Target, UPF0235 protein ENF58_00035 from Candidatus Altarchaeota: MLECIREGKKGVLVDIRVIPNSKKEGLGYDKFGKRLKLRISSPATDGRANKQLIRIFSDLFGNCEIILGKFSRKKTILVRNWDIEHISRILGDRLDLGDDLDDIY

Starting nanobody, numbered sequentially along the chain: QVQLVESGGGLVQPRGSLRLSCAASGFTFGKYYMSWYRQAPGKEREMVSTISDNGDLTNYSDSVKGRFTISRDNAKNTVYLHMNSLKPEDTAVYYCNAIRPRPTPWGQGTQVTVSS

The site combined hydrophobic target residues (L60, F61, W82, I90) with charged ones (R55, D59, R89, R94). The nanobody's framework met the stretch from R55 to G62, CDR2 covered W82, H86 and R89, and CDR1 and CDR3 flanked I90. Nothing was measured: all structures and effects on binding were computed. Substitutions always refer to the nanobody.

The first mutant, T50Y/T58Y, changed two CDR2 threonines: T50 rested against target W82, while T58 had no consistent partner. It came out far behind the starting design in the prediction. No reliable pose emerged. A tyrosine may have been too bulky beside W82, though neither substitution was tried alone.

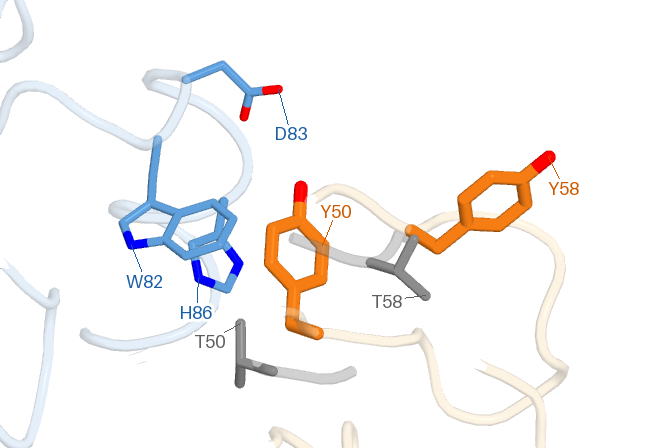
T50Y/T58Y with target W82, D83 and H86; close-ups show old side chains in gray, new ones in orange and target residues in blue. Only one of the repeated predictions is pictured each time, with dashes for its possible hydrogen bonds; the text follows the consensus of the predictions, so the two can differ.

Y33G/D56N removed a CDR1 ring that lay against target R89 and I90, and neutralized a CDR2 aspartate paired with R89. The prediction put it far behind, with no dependable pose. Losing both a packing surface and a countercharge probably left R89 poorly accommodated.

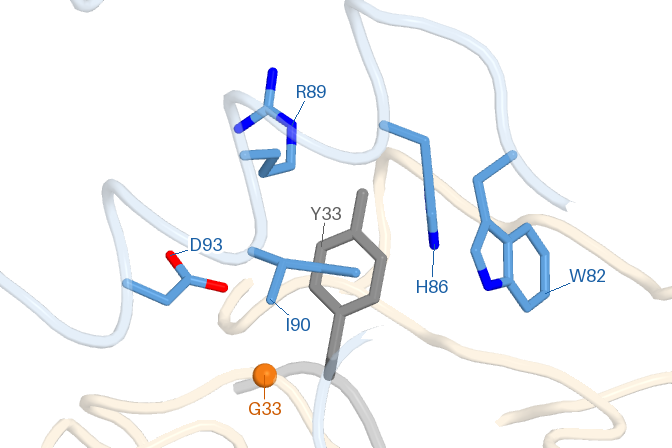
Y33G with target W82, H86, R89, I90 and D93.

P101Q replaced a CDR3 proline that touched target R94 and D96 and hydrogen-bonded to R94 through its backbone. This mutant came out ahead in the prediction and became the working design. The pose shifted, and Q101 hydrogen-bonded to the backbone of target L27 and touched L97. Nanobody Y33 gained a hydrogen bond to target R89 and D53 a salt bridge to target R94, while M47 left target L60. Releasing the proline's backbone constraint may have let the loop settle differently.

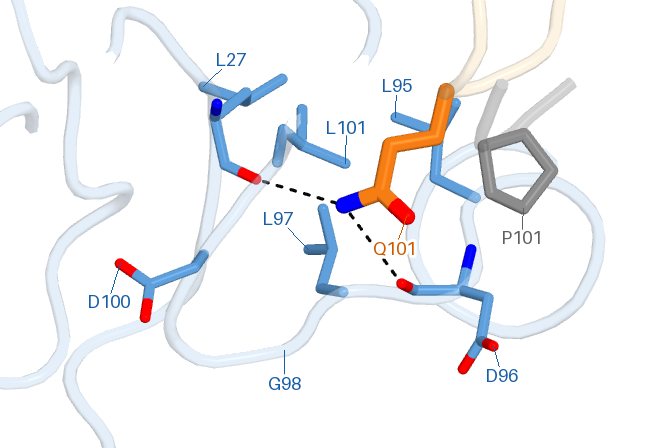
P101Q with target L27, L95, D96, L97, G98, D100 and L101.

I99G removed a CDR3 side chain that now sat against target L60. It fell far behind the working design in the prediction, and no pose could be trusted. As a single substitution, it showed that I99 mattered, probably by covering hydrophobic surface and keeping the loop less floppy than glycine would.

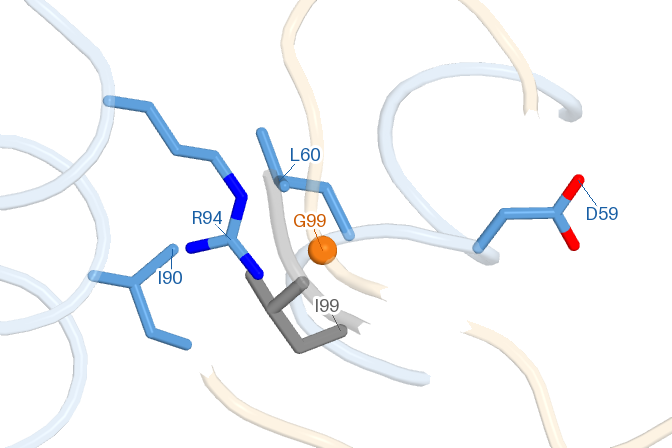
I99G with target D59, L60, I90 and R94.

D53I/D56N changed two CDR2 aspartates, D53 bridging to target R89 and R94, and D56 to R89. In the prediction it finished far behind. I53 only grazed R94, and N56 had no regular partner. The likely cost was stripping negative charge from a loop facing arginines.

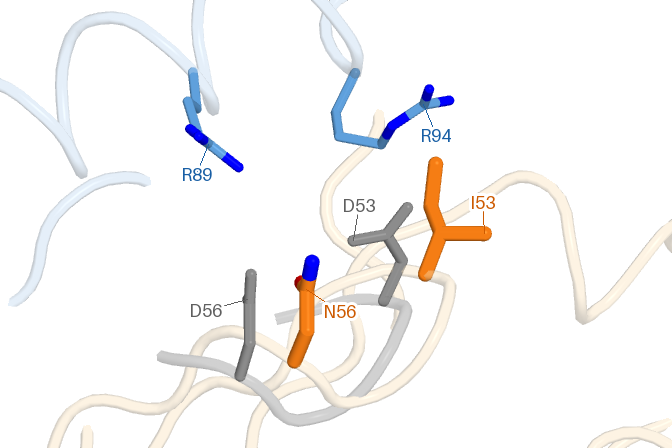
D53I/D56N with target R89 and R94.

In Y33F/L57W, the outgoing tyrosine hydrogen-bonded to target R89 and touched I90 and R94, and the CDR2 leucine touched target H86. The mutant came out ahead in the prediction and replaced the working design. F33 lay against target W82, H86, R89 and I90, and W57 against W82 and H86. Nanobody M47 regained target L60, while N59 left target W82. Together the rings probably covered the aromatic W82/H86 patch more fully.

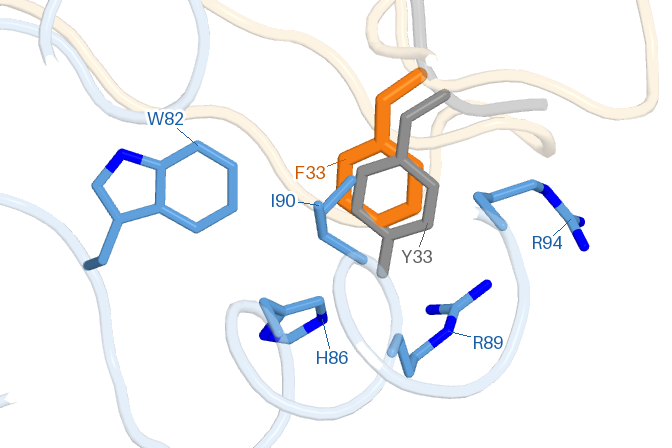
Y33F with target W82, H86, R89, I90 and R94.

F33Y/R100F restored the hydroxyl on the ring contacting target W82, H86, R89 and I90, and replaced a CDR3 arginine that only brushed target L60 and L95. The prediction placed it ahead, making it the working design. F100 nestled among target L27, L60, I90, L91 and R94. Y33 hydrogen-bonded to target H86 and W57 to target D83, although R45 lost its backbone hydrogen bond to target R55. Phenylalanine plausibly suited that largely hydrophobic pocket better than a positive charge near R94, but the restored hydroxyl may also have contributed.

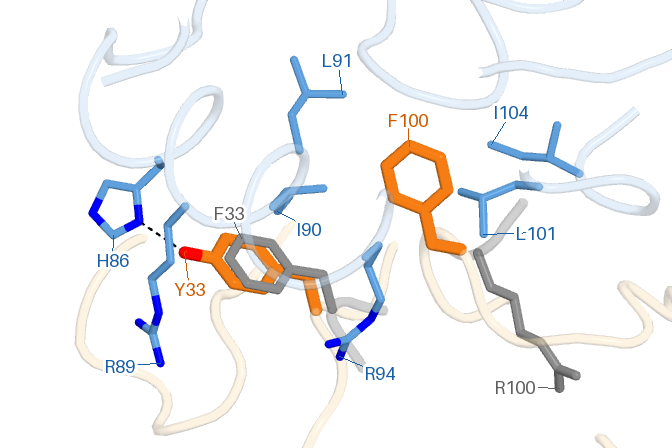
F33Y/R100F with target H86, R89, I90, L91, R94, L101 and I104.

K31D/W57T altered a CDR1 lysine whose backbone hydrogen-bonded to target R94, and the tryptophan spanning target W82, D83 and H86. It came out far behind in the prediction, without a credible pose. Threonine was probably too small to replace the indole, though the charge reversal could also have hurt.

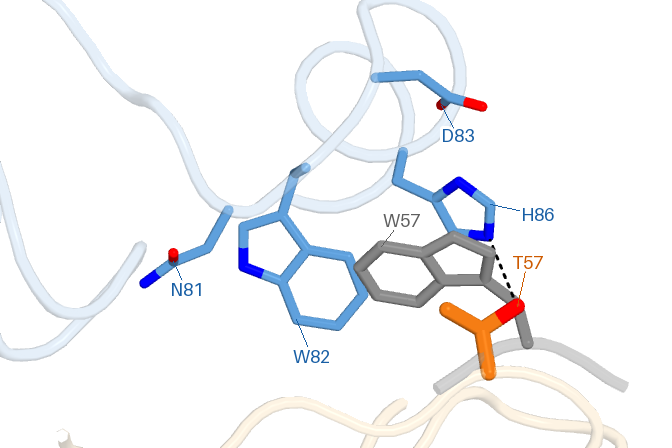
W57T with target N81, W82, D83 and H86.

Y33T/D53N replaced the tyrosine against target W82, H86 and I90, and the aspartate paired with target R89. This one ended behind in the prediction. In a shifted pose, T33 hydrogen-bonded to target D93, N53 had no steady partner, and nanobody D56 took over the salt bridge to R89. T50 and W57 both left target W82, which M47 now touched. The new polar contacts apparently did not make up for the lost aromatic packing.

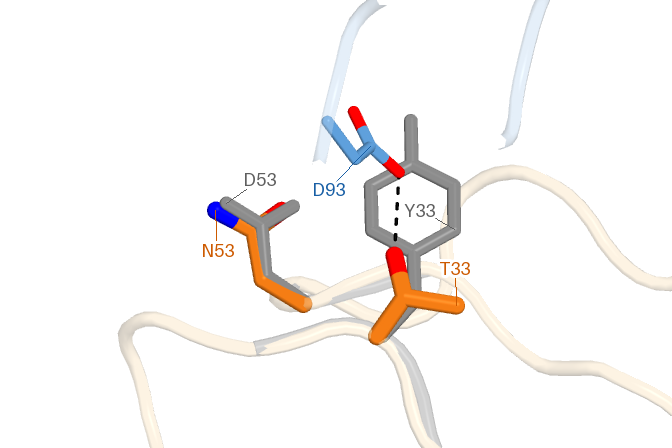
Y33T/D53N with target D93, the old binder laid onto the new pose.

W57P/R102A changed the tryptophan over target W82, D83 and H86, along with a CDR3 arginine that touched target L101 and formed a salt bridge with D103. The prediction left it far behind. Neither new residue kept a consistent contact, and Y33 lost target W82, although N59 regained it. Anchors in two loops had gone at once, so their shares could not be separated.

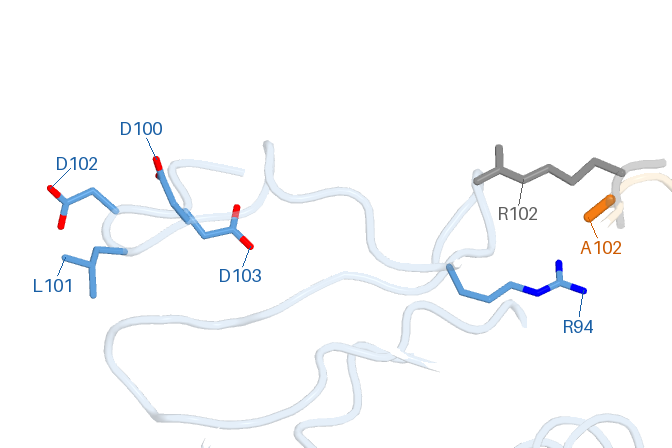
R102A with target R94, D100, L101, D102 and D103.

Y33F/W57L removed the hydroxyl bonded to target H86 and the indole bonded to target D83; both residues also touched target W82. It trailed far behind in the prediction. F33 contacted only target R89 and I90, and L57 lay against E85, H86 and R89. Nanobody D53 ended up near the like-charged target D93, though D56 paired with R89. Since F33 had earlier done well alongside W57, losing the tryptophan was the likelier cause.

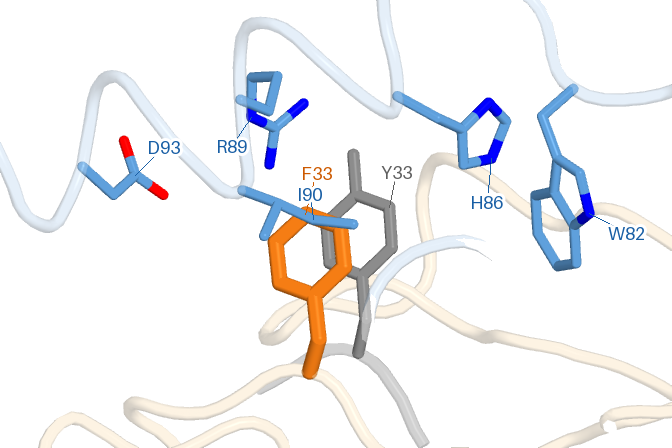
Y33F with target W82, H86, R89, I90 and D93.

S52G/D53S changed a CDR2 serine that scarcely reached target H86 and the aspartate bridging to target R89. The mutant came out far behind in the prediction. The pose moved, neither new residue held a contact, and Y33 lost target W82 and H86. New contacts with target L97 and I104 did not compensate. The missing charge, a looser loop, or both may have unseated CDR2.

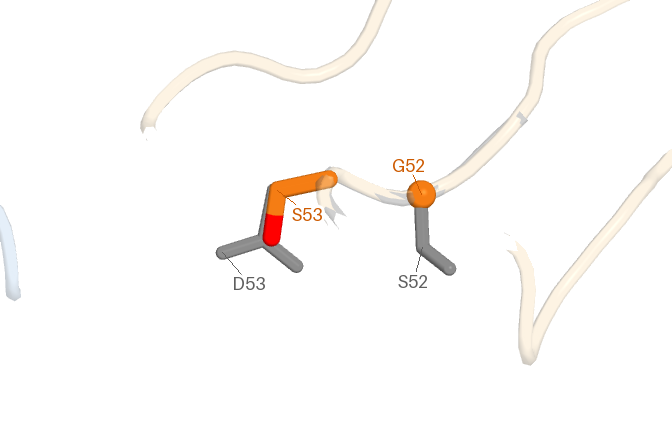
S52G/D53S, the old binder laid onto the new pose, with no target residue close enough to draw.

S52E/R102M replaced the same serine near target H86 and the arginine paired with target D103. It landed behind in the prediction. E52 touched H86 and formed a salt bridge with target R89, while M102 moved to target I56. F100 lost target L27 and L60, and Y33 lost target W82. The added salt bridge seemingly did not offset losing the one to D103 and loosening the hydrophobic contacts.

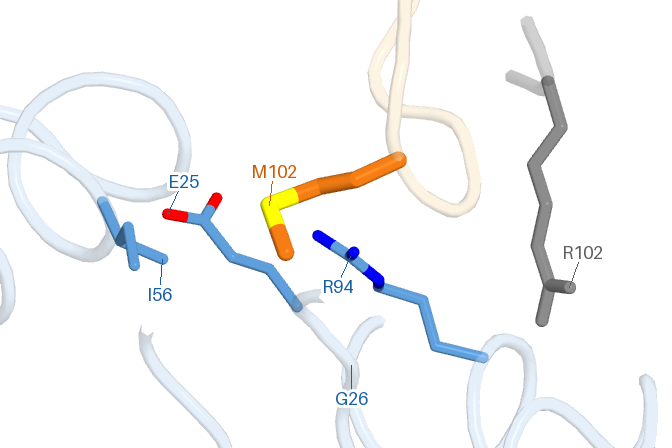
R102M with target E25, G26, I56 and R94, the old binder laid onto the new pose.

Y33N/F100L removed two rings, one against target W82, H86 and I90, the other in the pocket around target L27, L60 and L91. The prediction put this mutant far behind and gave no reliable pose. Smaller side chains probably left both patches underfilled, although leucine at 100 was never judged alone.

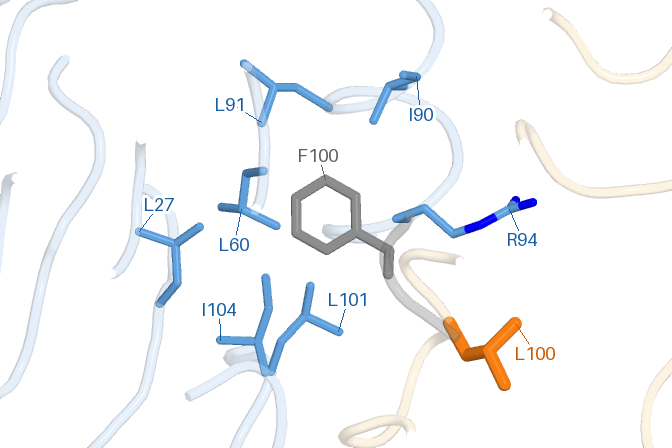
F100L with target L27, L60, I90, L91, R94, L101 and I104, the variant laid onto the earlier design's pose.

K31S/Y33W changed the lysine whose backbone bonded to target R94 and the tyrosine bonded to target H86. It finished far behind in the prediction. S31 had no steady contact. W33 touched target W82, H86, R89 and I90, but W57 now supplied the hydrogen bond to H86. F100 lost target L27 and L91, and M47 lost target L60. The larger ring may have pushed the rest of the interface out of register, though K31S could share responsibility.

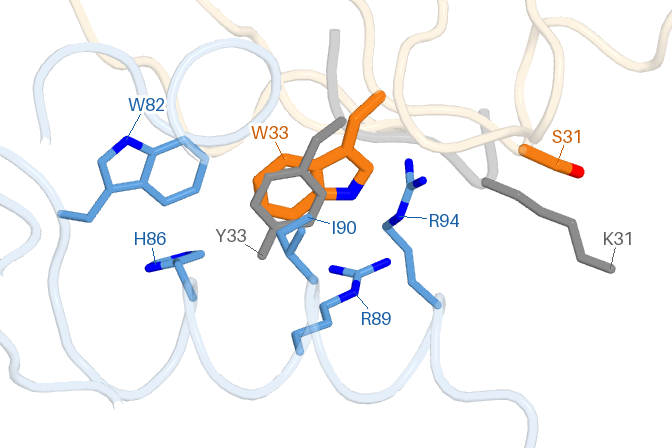
K31S/Y33W with target W82, H86, R89, I90 and R94.

T28A changed a CDR1 threonine with no consistent target contact. It came out about level in the prediction, and the working design was kept. A28 likewise had no partner, which probably explained the tolerance, although I99 lost its contact with target L60.

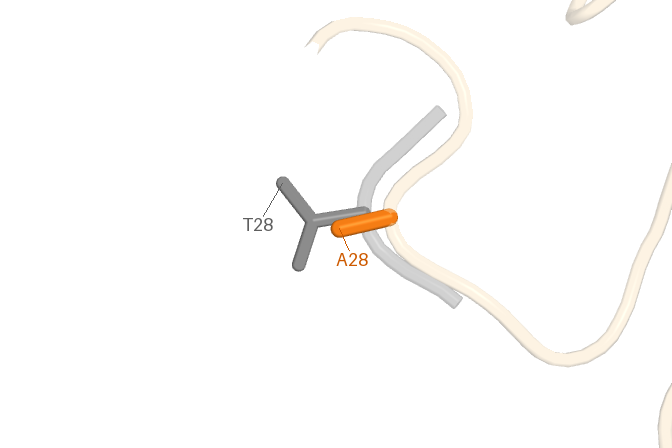
T28A, with no target residue close enough to draw.

The best design carried L57W/R100F/P101Q, with position 33 back at tyrosine, and came out far ahead of the start in the prediction, with a confidently modelled interface.

Final nanobody: QVQLVESGGGLVQPRGSLRLSCAASGFTFGKYYMSWYRQAPGKEREMVSTISDNGDWTNYSDSVKGRFTISRDNAKNTVYLHMNSLKPEDTAVYYCNAIFQRPTPWGQGTQVTVSS

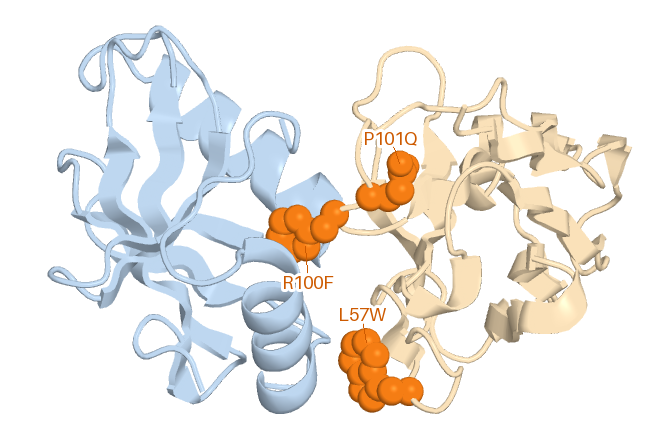
The final complex, target in pale blue and nanobody in pale orange, with side chains that differ from the start as orange spheres.

Against this target, the predictions favored hydrophobic and aromatic coverage bordered by complementary charges. Nanobody W57 and a tyrosine or phenylalanine at 33 covered target W82 and H86. I99 lay against target L60 and I90, beside F100 in the pocket lined by target L27, L60, I90 and L91. Glutamine was preferred to proline at 101, perhaps for its effect on the loop, since it was not among the final contacts. At the edges, acidic D53 met target R89, basic R102 met target D103, and the backbone of K31 bonded to target R94. Framework Y37, R45 and M47 held target D59 through G62, but were never varied.

The predictions argued against glycine at 99 and, less certainly because substitutions came in pairs, against shrinking the rings at 33, 57 or 100, adding bulk at 33 or at 50 and 58, and removing the charges at 53 or 102. New contacts did not help in mutants that also lost hold of the target's aromatic patch or hydrophobic pocket.